# Nanobody substitutions against a Wallemia Pru domain-containing protein

The nanobody covered a patch of strands and loops on its target, a Pru domain-containing protein from Wallemia, where hydrophobic side chains lay among acidic ones. All structures and binding outcomes here came from computation, not experiment.

Target sequence: MSLVVLRAGRGFRVGESQRVEFMPDKGQIEVDVQDGLARFCWRTRATASLEEELMLFPHDSKLERVHEEPTGRTFKLTFESSQAVHFFYLQSERSDVYKDKLVDTVNAIINDPENAASLPKLPTEASIRENSAQPQSMETD

Starting nanobody: QLQLVESGGGLVQAGGSMRLSCAASRNAVLPFVGWHRQAPGKQRELVAKIIGDSISYADSVKGRFTISRDNTKNTVYLQMNSLKVEDTAVYYCAAALRETRRLYWGQGTQVTVSS

Here is the predicted structure of the unmutated complex.
Amino acid sequence: MSLVVLRAGRGFRVGESQRVEFMPDKGQIEVDVQDGLARFCWRTRATASLEEELMLFPHDSKLERVHEEPTGRTFKLTFESSQAVHFFYLQSERSDVYKDKLVDTVNAIINDPENAASLPKLPTEASIRENSAQPQSMETD
Amino acid sequence: QLQLVESGGGLVQAGGSMRLSCAASRNAVLPFVGWHRQAPGKQRELVAKIIGDSISYADSVKGRFTISRDNTKNTVYLQMNSLKVEDTAVYYCAAALRETRRLYWGQGTQVTVSS
């Protein structure tokens, strides 16, 4: 049972550079609680293929906005325990509704999975048109 | 990869006590450890867990069961007191490994509570 379902694409860091490239694939972030732990998934929308599945831990995993990206629609999932970073770009015309609420909601689920079902749900996404303003690349610090 | 091996199960009379152990194959602090159980014909249910410093229990065992861990021995314990017939199940240890972001499960240990 997903607590967050939101249309998003993925970005990848280019080699060891500070540059991030965003892929054109249309996808969906799904966050739920499985066996008492937050689970973060990314799935393609075309085939429903589950391409990423991560168990997220309190005080280790964090979703953050990428402040260097000017639209405010780019987020990164980071870890205290590794240098792995996962980048996501919101692909919804309603992206402004989700900006700050997404970070707070996902981090609350990560840090308190037992009470996650009592959180205010993010608005249901009405999906009539994809947002074509997805960035092709960006620099990060 | 992570291997988990449960021990300590067996037959016990109602009202009795039993301690389960779960040995982990790696010398690491595990960000999630938990005990689940599955009774015949029922779905597996979470019984107790530790996430970071937070411990929680299913309502059906609260006050009777205690989860703990000894990180120096890479072992997780479940102390079960005041056992009831309805506690009869296969008990599974579960843990998440930070490096893989996956849950790992033991093979289970049978606990049978007789009236």

Numbering is sequential along each chain rather than by an antibody scheme. Target residues are labelled as such, and all others are the binder's. Each trial was made from and compared with the reference, the best design so far.

## Trial 1

The first variant had histidine in place of Phe32 (CDR1) and phenylalanine in place of both Ala96 and Leu103 (CDR3). Phe32 had touched target Leu37, Ala96 target Phe57, and Leu103 target Asp35 and Met55. Predicted affinity decreased, and no reliable pose emerged to explain why.

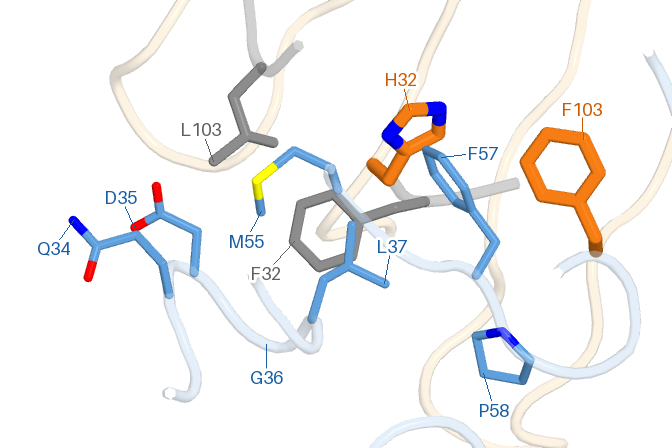
Histidine at 32 and phenylalanine at 103 near target Asp35, Leu37 and Met55, with old side chains gray, new ones orange and target residues blue. Dashes in these pictures mark polar contacts in a single prediction; the text goes by what most predictions agree on, which may be fewer bonds.

## Trial 2

Glycine went in place of Asp53 (CDR2), which had no steady contact, and asparagine in place of Arg101 (CDR3). The arginine had touched target Leu54, Phe57 and Phe79, salt-bridged target Asp60, and hydrogen-bonded to target Ser81 and the target Met55 backbone. Predicted affinity increased greatly, making this the reference.

Asn101 lost the target Phe57, Asp60 and Ser81 contacts but added a second hydrogen bond to the target Met55 backbone. Phe32, His36 and Leu46 gained interactions with target Asp35. A short amide may suit that exposed backbone, although Gly53 could also have contributed.

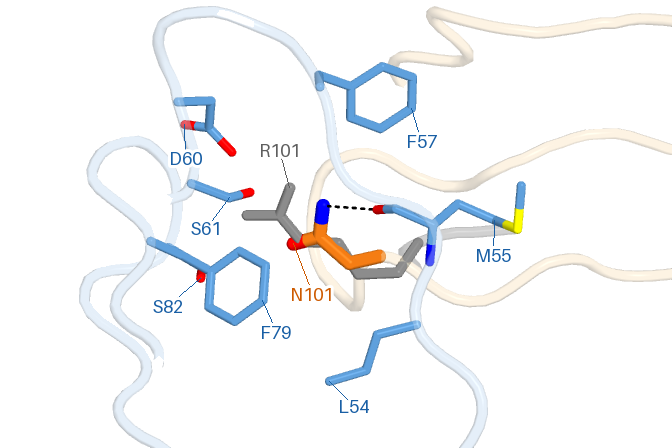
Asparagine at 101, with target Leu54, Met55 and Phe79.

## Trial 3

This variant carried threonine in place of Glu99, which grazed target Ser82, and valine in place of Asn101, the partner of target Met55. A large decrease in predicted affinity followed, with no dependable pose. Valine's lack of a hydrogen-bonding side chain was one possible cause.

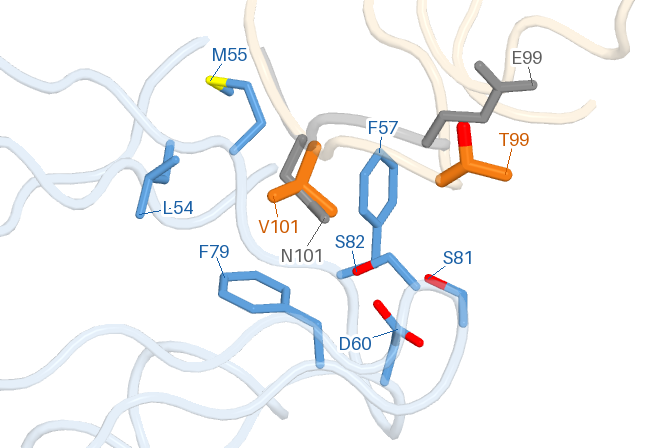
Valine at 101 and threonine at 99, with target Met55 and Ser82.

## Trial 4

Serine in place of Ala28, which lacked steady contacts, accompanied lysine in place of Asn101, beside target Leu54, Met55 and Phe79. Predicted affinity decreased sharply. The pose was uncertain, but lysine probably could not reproduce the amide's bonding.

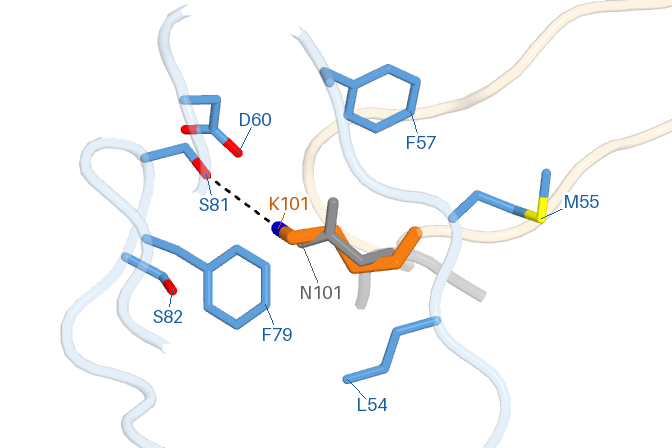
Lysine at 101, with target Leu54, Met55 and Phe79.

## Trial 5

The substitutions were arginine in place of Ser54, which had no steady contact, and isoleucine in place of Ala96, by now resting on target Met55. Predicted affinity increased, and both entered the reference.

Ile96 reached target Met55 and Phe57, and Phe32 and Ile51 also settled against that target ring, while Asn101 lost its second hydrogen bond. Arg54 found no stable partner, so fuller hydrophobic packing was the likelier, though unisolated, cause.

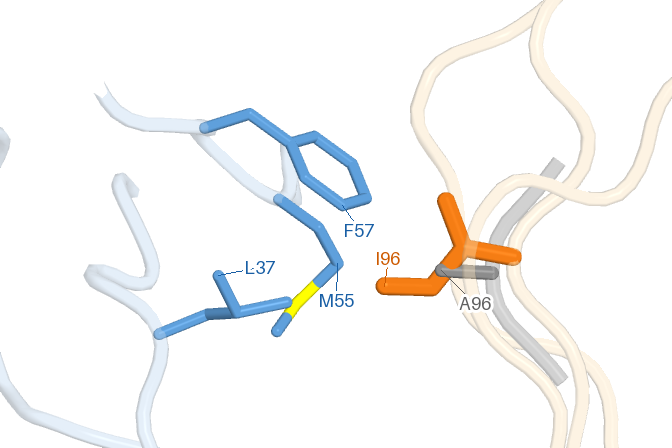
Isoleucine at 96, with target Leu37, Met55 and Phe57.

## Trial 6

Aspartate stood in place of Phe32, glutamate in place of Ile96 and lysine in place of Arg102. Phe32 and Ile96 had shared target Phe57, while Arg102 salt-bridged target Glu52. Predicted affinity decreased greatly, and the binder could not be placed reliably. Two carboxylates probably suited the hydrophobic patch poorly.

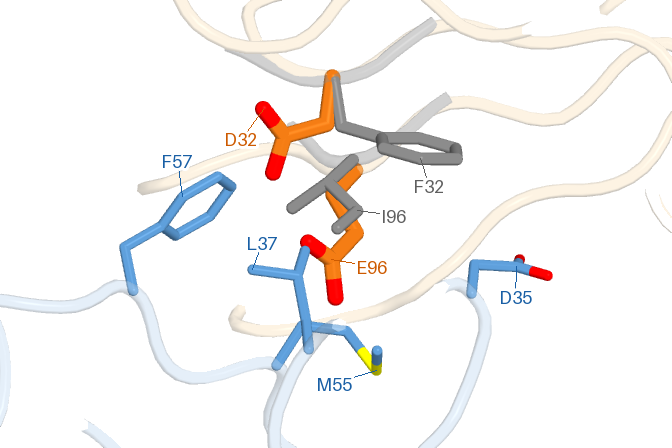
Glutamate at 96 and aspartate at 32, laid onto the reference pose by target Asp35, Met55 and Phe57.

## Trial 7

Alanine in place of Phe32 and leucine in place of Ile96 altered the same two neighbours of target Phe57. The result was a decrease in predicted affinity. The pose changed, leaving Leu96 on target Phe12 and Ala32 without steady contact. Losing the ring or isoleucine's shape may have loosened the original fit.

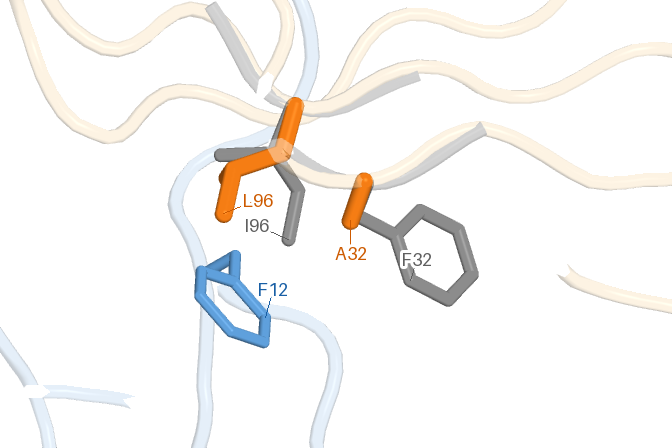
Leucine at 96 and alanine at 32 with target Phe12, the old binder laid onto the new pose.

## Trial 8

This trial put aspartate in place of both Leu97 and Asn101, and threonine in place of Arg102. Leu97 had no steady partner, Asn101 met target Met55 and Phe79, and Arg102 paired with target Glu52. Predicted affinity decreased steeply. No trustworthy pose resulted, perhaps because the acidic surface repelled the added negative charge.

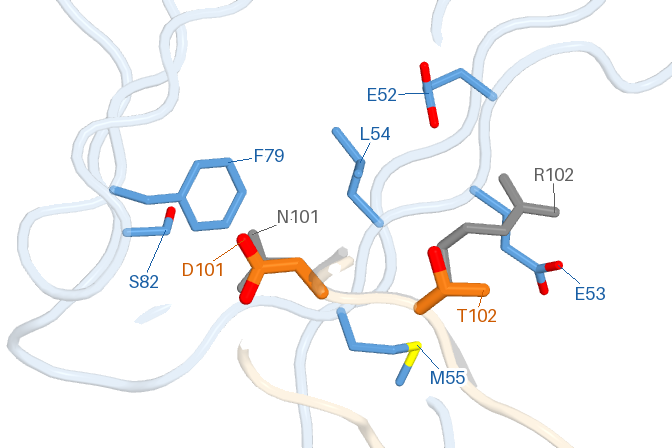
Aspartate at 101 and threonine at 102, laid onto the reference pose by target Glu52 and Met55.

## Trial 9

Phenylalanine in place of Ile96 came with serine in place of Arg98. Ile96 had lain against target Met55 and Phe57, and Arg98 had salt-bridged target Asp60 and touched target Ser81. The decrease in predicted affinity was large and the pose unresolved. Crowding or the missing salt bridge could have been responsible.

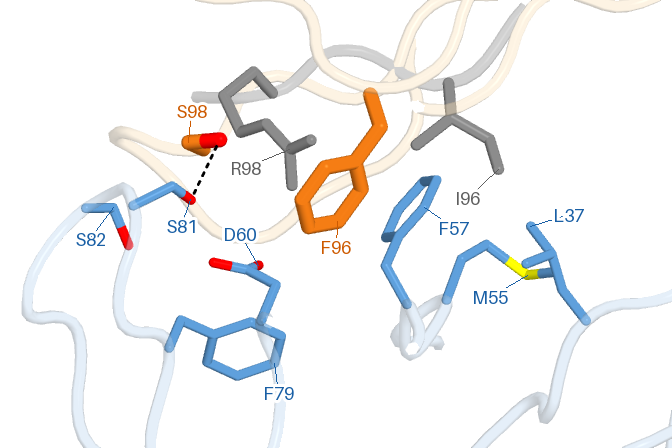
Phenylalanine at 96 and serine at 98, with target Phe57 and Asp60.

## Trial 10

The variant had tyrosine in place of Lys49, tryptophan in place of Ile96 and glycine in place of Arg102. The old residues had contacted, respectively, the target's Asp35 backbone, its Met55 and Phe57, and its Glu52. Predicted affinity decreased greatly, without a credible pose. Tryptophan's bulk was one of several plausible causes.

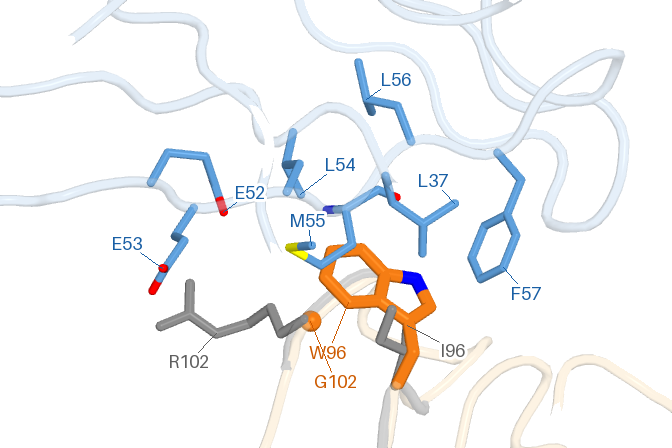
Tryptophan at 96 and glycine at 102, laid onto the reference pose by target Glu52, Met55 and Phe57.

## Trial 11

Tryptophan went in place of Thr100, which brushed target Leu54, and tyrosine in place of Arg102, the partner of target Glu52. Predicted affinity showed a large decrease. With no reliable pose, contacts could not identify the cause.

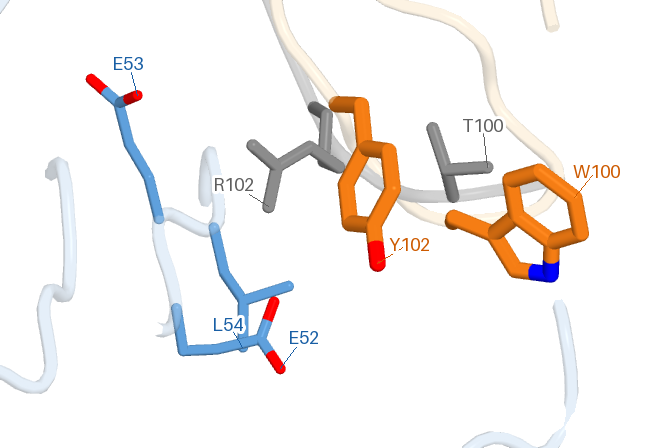
Tyrosine at 102 and tryptophan at 100, laid onto the reference pose by target Glu52 and Leu54.

## Trial 12

Tyrosine in place of Phe32 joined asparagine in place of Lys49 and phenylalanine in place of Thr100. Phe32 had touched target Asp35 and Phe57, Lys49 the target Asp35 backbone, and Thr100, marginally, target Leu54. Predicted affinity decreased. Those contacts persisted, and Tyr32 added a hydrogen bond to target Asp35 and packing against target Leu37, so the interface did not explain the result.

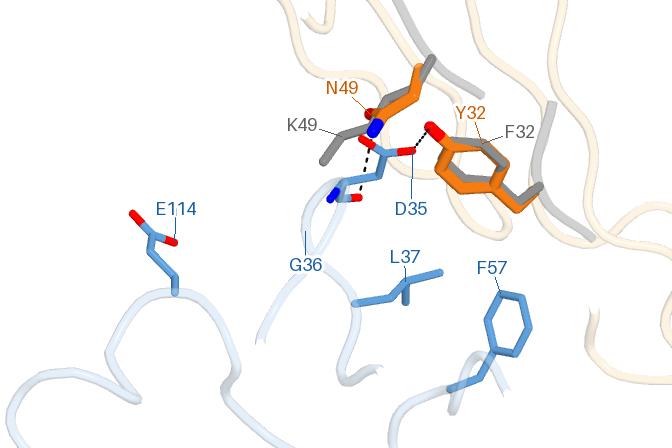
Tyrosine at 32 and asparagine at 49, with target Asp35, Leu37 and Phe57.

## Trial 13

This design had tryptophan in place of Phe32, alanine in place of Arg102 and glutamate in place of Leu103. Their former partners included target Phe57, Glu52 and Met55, respectively. Predicted affinity decreased sharply, and placement was uncertain. A more negative CDR3 or the larger ring may have been unfavorable.

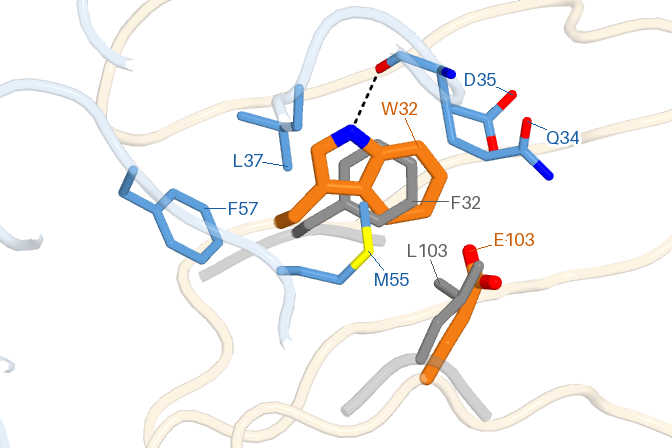
Tryptophan at 32 and glutamate at 103, with target Asp35, Met55 and Phe57.

## Trial 14

Tyrosine in place of Lys49 and glutamine in place of Asn101 changed residues bonded to the target backbone at Asp35 and Met55. A steep decrease in predicted affinity resulted, with no convincing pose. Glutamine may have been too long, or tyrosine too bulky.

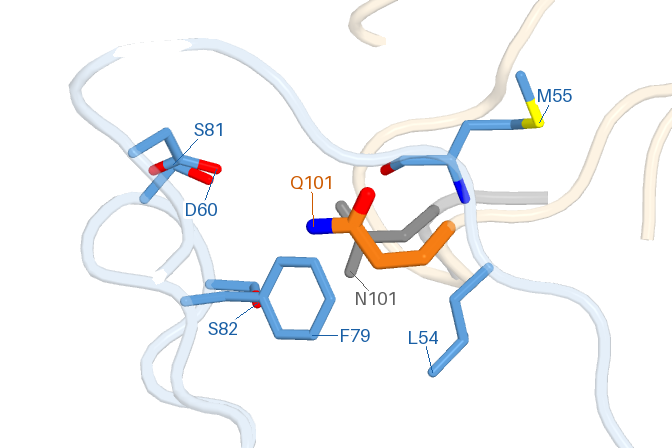
Glutamine at 101, laid onto the reference pose by target Met55 and Phe79.

## Trial 15

Serine in place of Arg98, which paired with target Asp60, accompanied aspartate in place of Asn101, which met target Met55 and Phe79. Predicted affinity decreased greatly. In a different pose, Ser98 had no steady contact, while Asp101 touched target Phe12, hydrogen-bonded to target His86 and lay near the like-charged target Glu52. The added negative charge plausibly disfavored the original site.

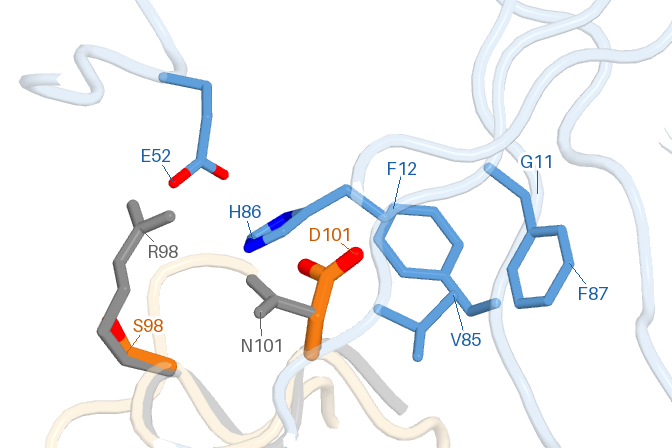
Aspartate at 101 and serine at 98 with target Phe12, Glu52 and His86, the old binder laid onto the new pose.

## Trial 16

Phenylalanine went in place of Leu30, tyrosine in place of Arg102 and arginine in place of Leu103. Leu30 had no steady contact, Arg102 salt-bridged target Glu52, and Leu103 rested on target Met55. Predicted affinity increased, and the variant became the reference.

Arg103 kept that packing and formed salt bridges with target Asp35 and Glu53, despite nearby target Arg39. Tyr102 hydrogen-bonded to target Glu52 and lay against target Leu54, Asn101 regained its second hydrogen bond, and Phe30 made no lasting contact. Better charge pairing probably helped, though no substitution was isolated. Tyrosine's acceptability here suggested that Trp100 had been the problem in trial 11.

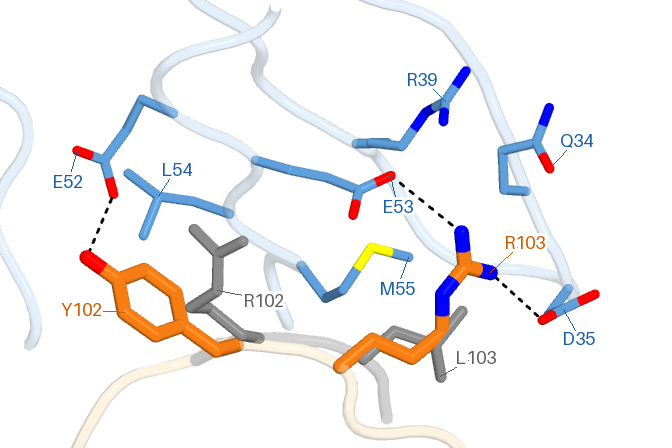
Arginine at 103 and tyrosine at 102, with target Asp35, Glu52 and Glu53.

## The best design and the target's preferences

The trial 16 design ranked best, with predicted affinity far above the start. It carried Phe30, Gly53, Arg54, Ile96, Asn101, Tyr102 and Arg103, and its interface was modelled with confidence.

Final sequence: QLQLVESGGGLVQAGGSMRLSCAASRNAVFPFVGWHRQAPGKQRELVAKIIGGRISYADSVKGRFTISRDNTKNTVYLQMNSLKVEDTAVYYCAAILRETNYRYWGQGTQVTVSS

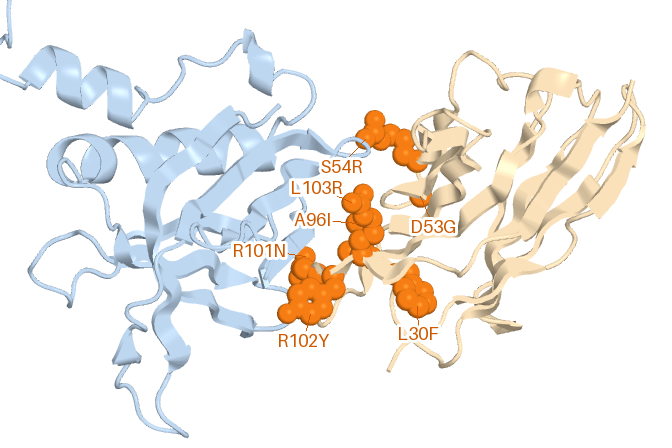
The final complex, with the target pale blue, the binder pale orange and side chains differing from the start as orange spheres.

The predictions favored a hydrophobic centre, with Pro31, Phe32, Ile51 and a medium-sized, branched Ile96 covering target Leu37, Met55 and Phe57. Beside it, they favored a short, neutral amide at 101 against the target Met55 backbone. The acidic rim suited cations and hydrogen-bond donors: Arg98 for target Asp60, Tyr102 for target Glu52, Arg103 for target Asp35 and Glu53, and His36 and Lys49 for target Asp35.

The predictions disfavored variants with new acidic residues at the interface, aromatics at 96 or 100, or replacements for Phe32, Lys49, Arg98 or Asn101. Because substitutions always came in groups, each single-position preference remained an inference.